The target is glutathione transferase from Didymodactylos carnosus.

Target sequence: MSSYRIIGVSPSTCTQRTLFTAYEREATVELVPLDLMGGAQKKPEHLAKQPFGKIPVLEQQDFVLYESRAIARFINDTATGGQSLVPSDPKQRAIFEQWASLEAGTYNPHIEGLVAQRVFVPMRGGQTDENKVKEHYDALKG

Starting minibinder sequence: RRDRRDRRGDRRDRRDELLDEIVEGARGFGKRMKRQLKRQFGPNSPQVKLILLYIRQTLFTIELIIRLSRRQ

Structure prediction before any mutation:
């Protein structure tokens, strides 16, 4: 029950979410590296497991799961060591999920938007859209 | 701070300031989330460790991307 296979790469933040969750739950994980530079995430073998061509992917026998935040919850709920990382009481769990939704729907996207405008757009030779930057900063300052 | 940016023509200093603003915004919002989590679940509650991990990993990734972008 406490042994999982994670297809991903160790520098990926999304992969790290799943690995650190396993570590906190004292679970055994096998990291199966994927050749992102060679495009393996877009090959049919990977797309059969994750149709959007992304990592990480969890495997446990015939069970396949993607989305690192879902993977982390699955590991938390099925591992047997350490302390649970989420509340067991339904009302407390609902409040936890409220905050998890805020992190995934607000915190992460606005930060990614800032990085896109300040780092990736200029790297491609484009012009930063300062209106988008203001929107992201306003949301983060709140 | 000494105003030497014009003499060096150093776009890196201006770019570094703009990139620092990203980190400051992410840290500020993350701190507010952690404060609200502490208020709702108590300080040091293990029950929110997963969401704290999510916040920490997002900050780590942004700081890494920005650090690498400064080494061009």
């Amino acid at each position: 029950m406490s042994s999982y296979r994670i297809i991903g790469v160790s520098p990926s933040t999304c992969t790290q979410r799943t690995l650190f969750t396993a570590y906190e739950r004292e679970a055994t994980v096998e990291l199966v590296p994927l050749d992102l530079m060679g495009g393996a995430q877009k090959k049919p073998e990977h797309l059969a497991k994750q149709p959007f061509g992304k990592i990480p992917v969890l495997e446990q026998q015939d069970f396949v799961l993607y989305e690192s935040r879902a993977i982390a919850r699955f590991i938390n709920d099925t591992a047997t060591g350490g302390q649970s990382l989420v509340p067991s009481d339904p009302k407390q769990r609902a409040i936890f999920e409220q905050w998890a939704s805020l992190e995934a729907g607000t915190y992460n996207p606005h930060i990614e938007g800032l990085v896109a405008q300040r780092v990736f757009v200029p790297m491609r030779g484009g012009q930063t859209d300062e209106n988008k930057v203001k929107e992201h900063y306003d949301a983060l300052k709140g | 701070r000494r105003d030497r940016r014009d003499r060096r023509g150093d776009r890196r200093d201006r770019r570094d300031e703009l990139l620092d603003e990203i980190v400051e915004g992410a840290r500020g919002f993350g701190k507010r989330m952690k404060r609200q989590l502490k208020r709702q679940f108590g300080p040091n509650s293990p029950q929110v460790k997963l969401i704290l991990l999510y916040i920490r990993q997002t900050l780590f990734t942004i700081e890494l991307i920005i650090r690498l972008s400064r080494r061009q």

All structures here are models, and every verdict on binding is a prediction drawn from them rather than a measurement.

The first mutant, R70→V, ranks lower than the starting design, which remains the reference. R70, near the end of the binder's second helix, has no lasting contact with the target, yet the mutant cannot be placed reliably. The contacts do not explain why.

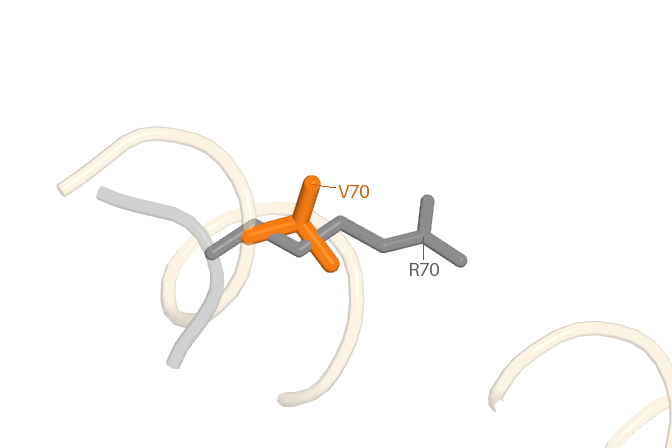
R70→V has no target residue near enough to draw; in the close-ups, old side chains are gray, new ones orange and target residues blue. Dashes in these pictures mark polar contacts in a single prediction; only those that persist from model to model count as bonds in the text.

L18→N/Q47→I/L59→V underperforms in silico and is dropped. In the reference, first-helix L18 rests against target R118, loop residue Q47 meets target P87, and second-helix L59 grazes target Y107. The mutant's placement is uncertain, and no single mutation can be blamed.

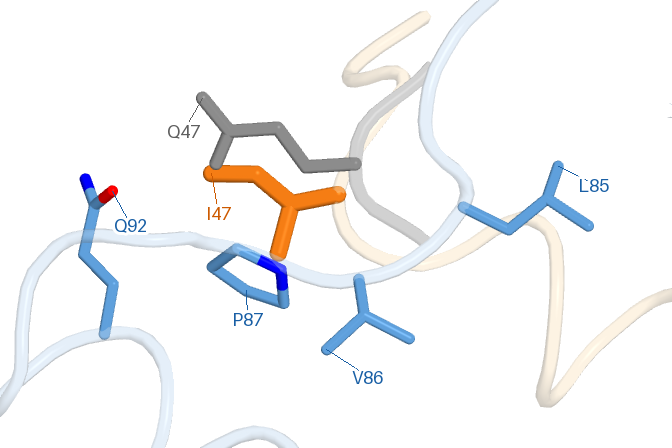
Q47→I with target L85, V86, P87 and Q92.

I65→M ranks higher and becomes the reference. Late in the second helix, isoleucine lies against a hydrophobic patch of target V115, V119 and F120, and methionine retains V115 and F120. Elsewhere, binder T58 gains a hydrogen bond to target R69 and binder Y54 meets target R73, while binder L18 leaves target R118. The flexible side chain may let the helix settle differently.

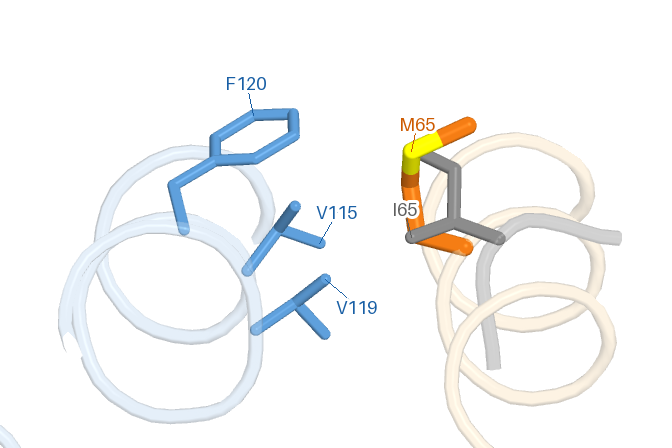
I65→M with target V115, V119 and F120.

Predicted affinity is lower for E21→D, so the glutamate stays. Both acids at this first-helix position only brush target Y137, leaving no clear local explanation. Farther away, the newly gained T58 hydrogen bond and Y54 contact disappear, suggesting a small shift across the interface.

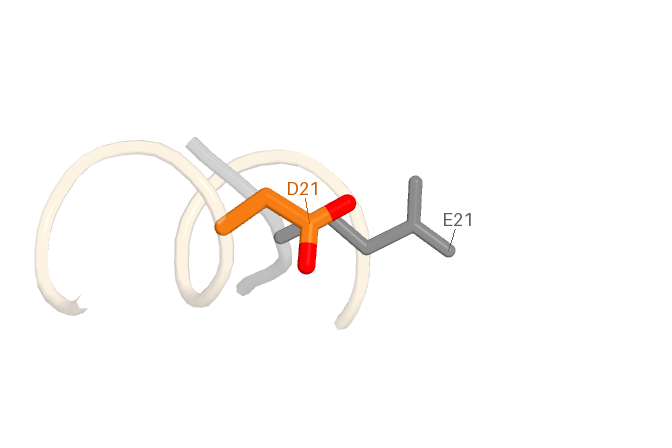
E21→D, with no target residue near enough to draw.

F29→Y/F41→L/M65→I ranks far lower, yields no dependable complex and is discarded. In the reference's first helix, F29 lies against target Y107 and L140, and F41 covers target P87, Q92, I95 and F96. Isoleucine at 65 was compatible with the starting complex, so suspicion falls on the aromatic positions. A hydroxyl at 29 or a smaller side chain at 41 could disturb these largely nonpolar contacts.

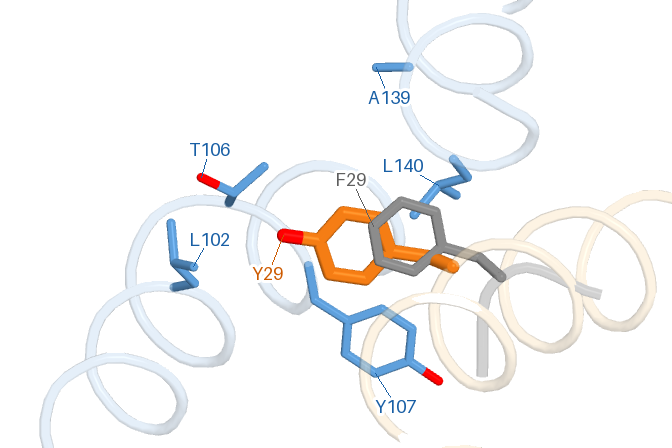
F29→Y with target L102, T106, Y107, A139 and L140.

L19→D/I62→K is computed to be strongly unfavorable and is not kept. Binder L19 leans on target R118, while I62 in the second helix sits among target I111, L114 and V115. The mutant has no trustworthy placement. Burying a lysine among those hydrocarbon side chains would be costly, though the aspartate may also contribute.

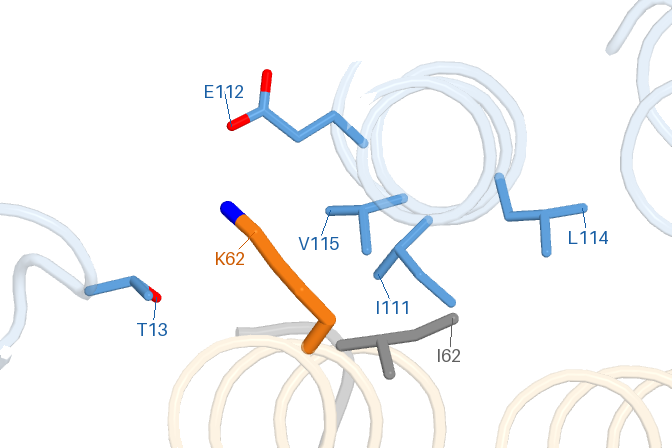
I62→K with target T13, I111, E112, L114 and V115.

With L19→F/L53→M, predicted affinity is much lower, and the reference stands. Binder position 19 trades target R118 for V119, while methionine at 53, early in the second helix, still touches target F20. Binder E21 gains a salt bridge to target R118, but two backbone hydrogen bonds go: binder A26 to target Y107, and binder L50 to target L85. Those losses may outweigh the gains.

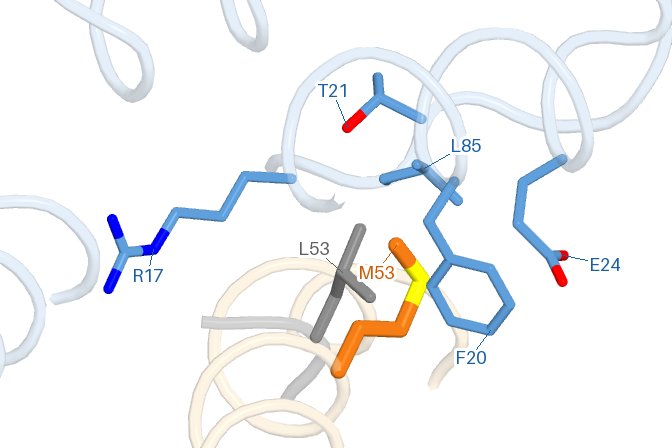
L53→M with target R17, F20, T21, E24 and L85.

L53→S alone also underperforms by a wide margin in silico and is set aside. Serine still reaches target F20, but binder L50 again loses its backbone bond to target L85, and binder Y54 loses its bond to the backbone of target R69. Together with the methionine mutant, this suggests that leucine's branched shape helps seat the start of the second helix.

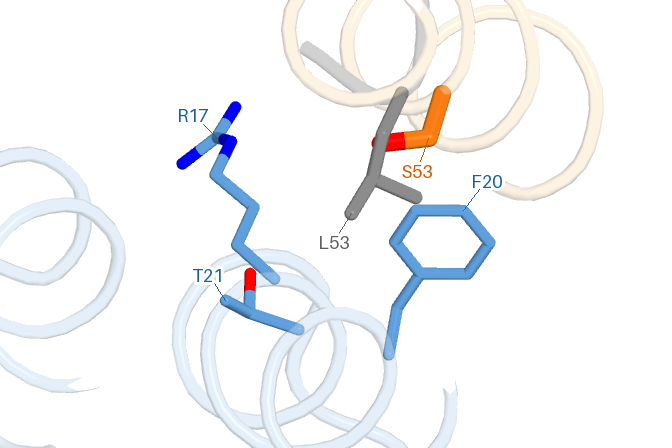
L53→S with target R17, F20 and T21.

L18→M/I51→V outperforms the reference in silico and replaces it. Binder L18 has no persistent contact by now, and methionine only skims target R118. At the start of the second helix, V51 keeps isoleucine's contacts with target F96, W99 and A100 but gives up E103. Binder Y54 now reaches target A100, and binder I55 reaches E103. The smaller valine may let its neighbors approach, although the two mutations are not separated.

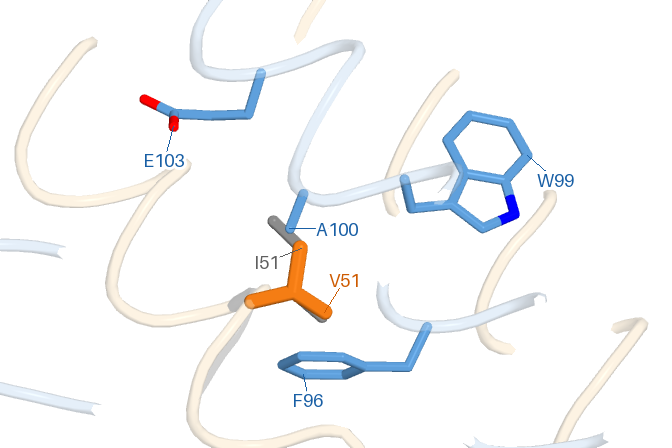
I51→V with target F96, W99, A100 and E103.

E21→D/Y54→L ranks lower and is not carried forward. Binder position 21 still only grazes target Y137. Y54, in the second helix, nestles among target R17, R69, A72, R73, A100 and E103, hydrogen bonding to R73 and the R69 backbone. Leucine keeps only R17 and E103 and has no hydroxyl to offer. That loss is plausibly costly, but E21→D was already unfavorable alone.

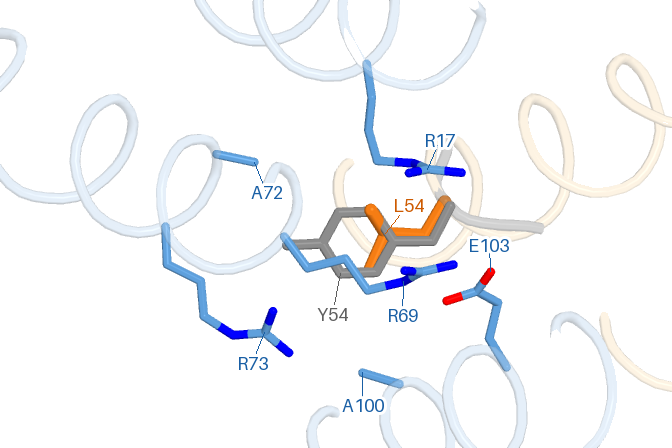
Y54→L with target R17, R69, A72, R73, A100 and E103.

Predicted affinity is higher for E21→H/T58→A/F60→L, which becomes the reference. Binder H21 makes fuller contact with target Y137 than glutamate did. In the middle of the second helix, A58 gives up threonine's hydrogen bond to target E103 and its contact with I111, but stays against Y107 and N108. Binder L60 touches target T13, as phenylalanine did. The histidine ring may help, but the gain belongs to the set, which evidently can spare the threonine's hydrogen bond.

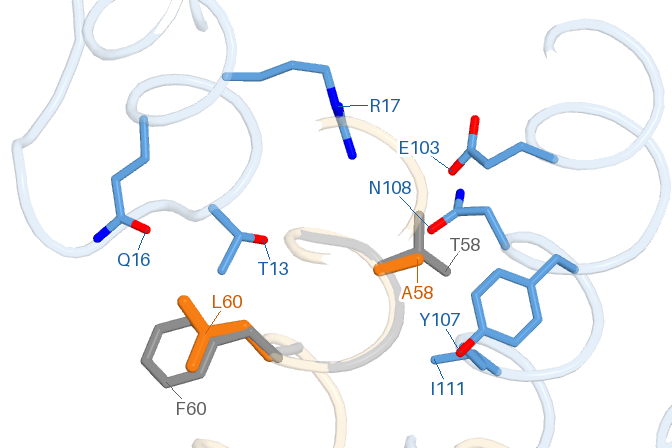
T58→A and F60→L with target T13, Q16, R17, E103, Y107, N108 and I111.

Q40→I/M65→N is computed to be favorable, and both mutations enter the reference. Near the end of the first helix, Q40 hydrogen bonds to target W99, whereas isoleucine lies against both W99 and I95, extending the nonpolar contact. Binder N65 touches target V115 and F120 just as methionine did. The contacts point toward position 40 as the source of the gain, without isolating it.

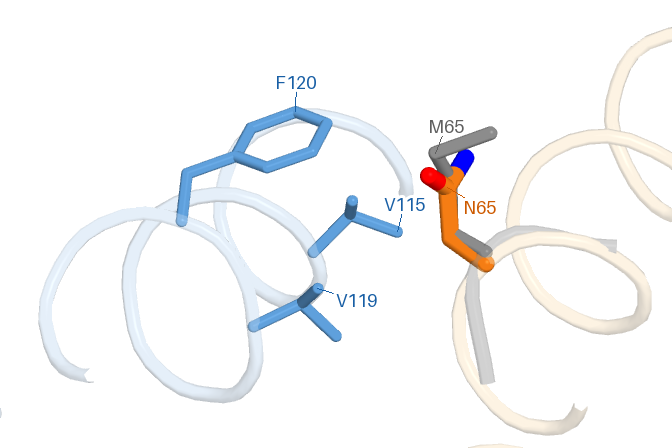
M65→N with target V115, V119 and F120.

K49→R/Y54→L/N65→M ranks far lower and is rejected. At the head of the reference's second helix, K49 forms a salt bridge with target E24 and a backbone hydrogen bond with target L85. No credible complex emerges for the mutant. Methionine at 65 was accommodated earlier, so the likelier causes are the missing tyrosine, a poor fit of the bulkier arginine, or both.

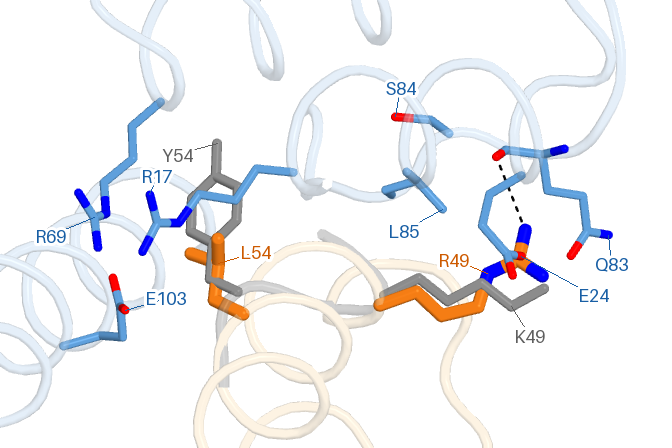
Y54→L and K49→R with target R17, E24, R69, Q83, S84, L85 and E103.

H21→Q leaves predicted affinity about the same, and histidine is retained. In the current reference, H21 both touches target Y137 and hydrogen bonds to it. Glutamine keeps the contact without the bond, so that bond appears to matter little.

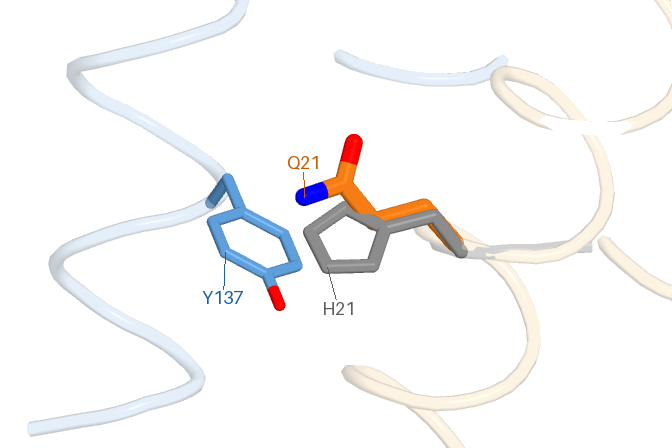
H21→Q with target Y137.

M33→L/P46→A/Y54→L underperforms sharply in silico, leaving the reference unchanged. First-helix M33 normally lies across target W99, L102 and Y107, and loop residue P46 touches target Q83. The mutant's position on the target is unresolved. Besides removing the tyrosine's hydrogen bonds, these mutations shorten the reach at 33 and may loosen the loop, and their effects cannot be told apart.

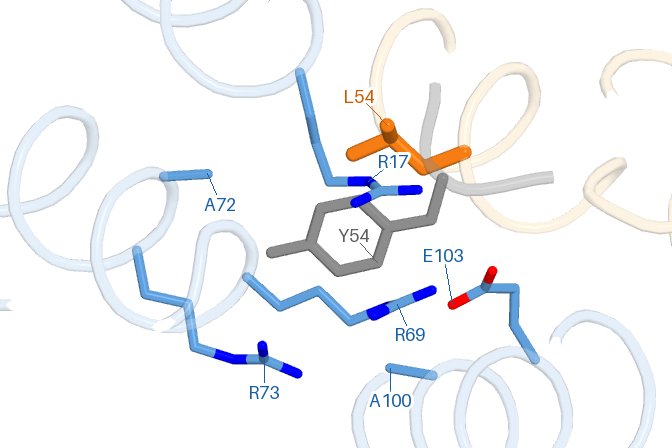
Y54→L, with the mutant laid onto the earlier design's pose, beside target R17, R69, A72, R73, A100 and E103.

S69→L ranks level with the reference and is not adopted. Near the tip of the second helix, serine contacts target V119, while leucine only brushes R118 and V119. Extra hydrophobic bulk seems to find little to bury at this edge.

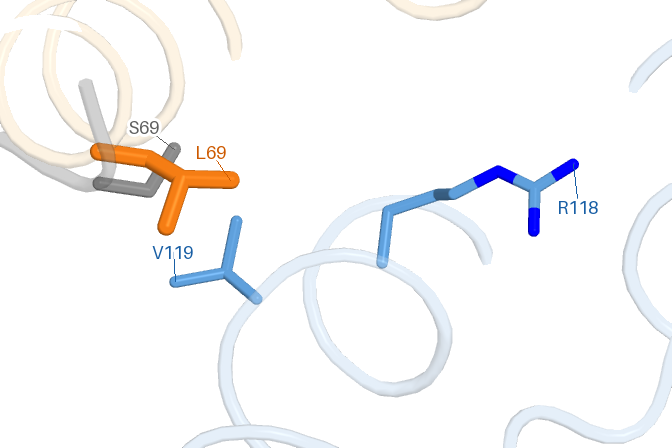
S69→L with target R118 and V119.

H21→D/Y54→L is computed to be unfavorable, so the reference holds. Aspartate loses the hydrogen bond to target Y137 and scarcely reaches that ring. Binder L54 again keeps only target R17 and E103, and binder L50 slips off target T21. As in the earlier pairing of these residues, the mutant still docks but fills the tyrosine's site poorly.

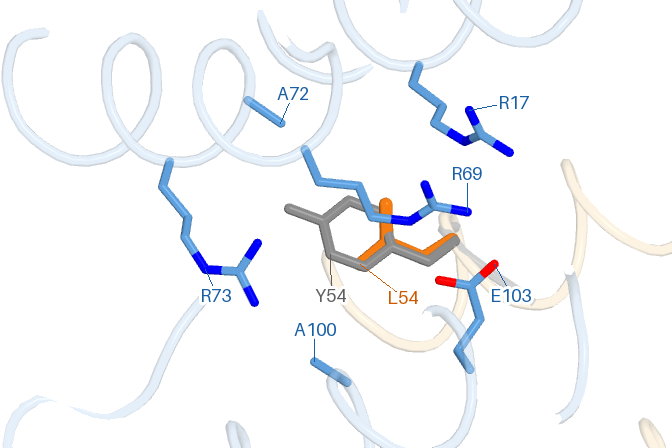
Y54→L with target R17, R69, A72, R73, A100 and E103.

For H21→D/A26→H/M33→L, predicted affinity is far lower, and no reliable complex forms. In the reference's first helix, A26 sits against target I111, with a backbone hydrogen bond to target Y107. Histidine may be too large for that spot, though the mutations also disturb the residues facing target Y137 and W99.

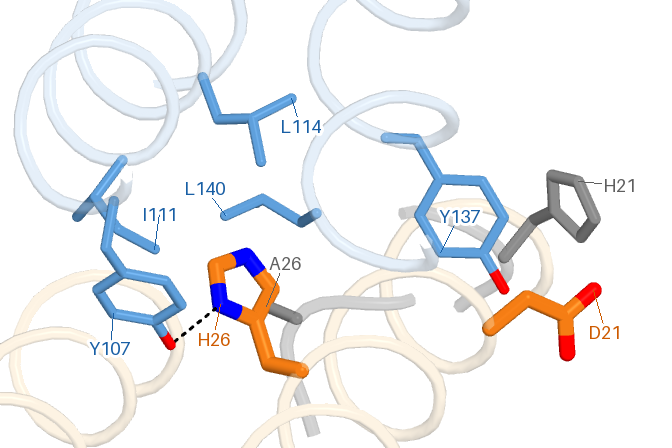
A26→H and H21→D with target Y107, I111, L114, Y137 and L140.

The best design overall carries L18→M/E21→H/Q40→I/I51→V/T58→A/F60→L/I65→N. It ranks far higher than the start, and its interface is predicted with confidence.

Final sequence: RRDRRDRRGDRRDRRDEMLDHIVEGARGFGKRMKRQLKRIFGPNSPQVKLVLLYIRQALLTIELNIRLSRRQ

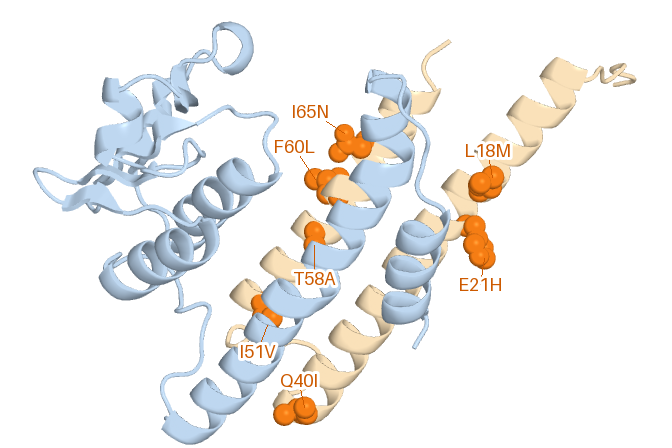
The whole final complex, with the target pale blue, the binder pale orange and side chains that differ from the start shown as orange spheres.

The predictions favor a binder that lays nonpolar side chains along the target's helices. Binder F29, M33, L37, I40, F41, L50 and V51 cover the stretch from target I95 to Y107, while I22 and I62 meet the patch around L114. Among the polar contacts, the favored designs keep Y54 bonded to target R73 and the R69 backbone, K49 paired with target E24, and the backbones of K49 and L50 bonded to target L85. Leucine is preferred at 53, against target F20.

Small side chains suit binder positions 26 and 58, and histidine or glutamine serves at 21. Positions 65 and 69 accept both polar and nonpolar residues. The predictions argue against aspartate at 21 and serine at 53, and, on evidence from combined mutations only, against leucine at 54, a charge at 62 and bulk at 26.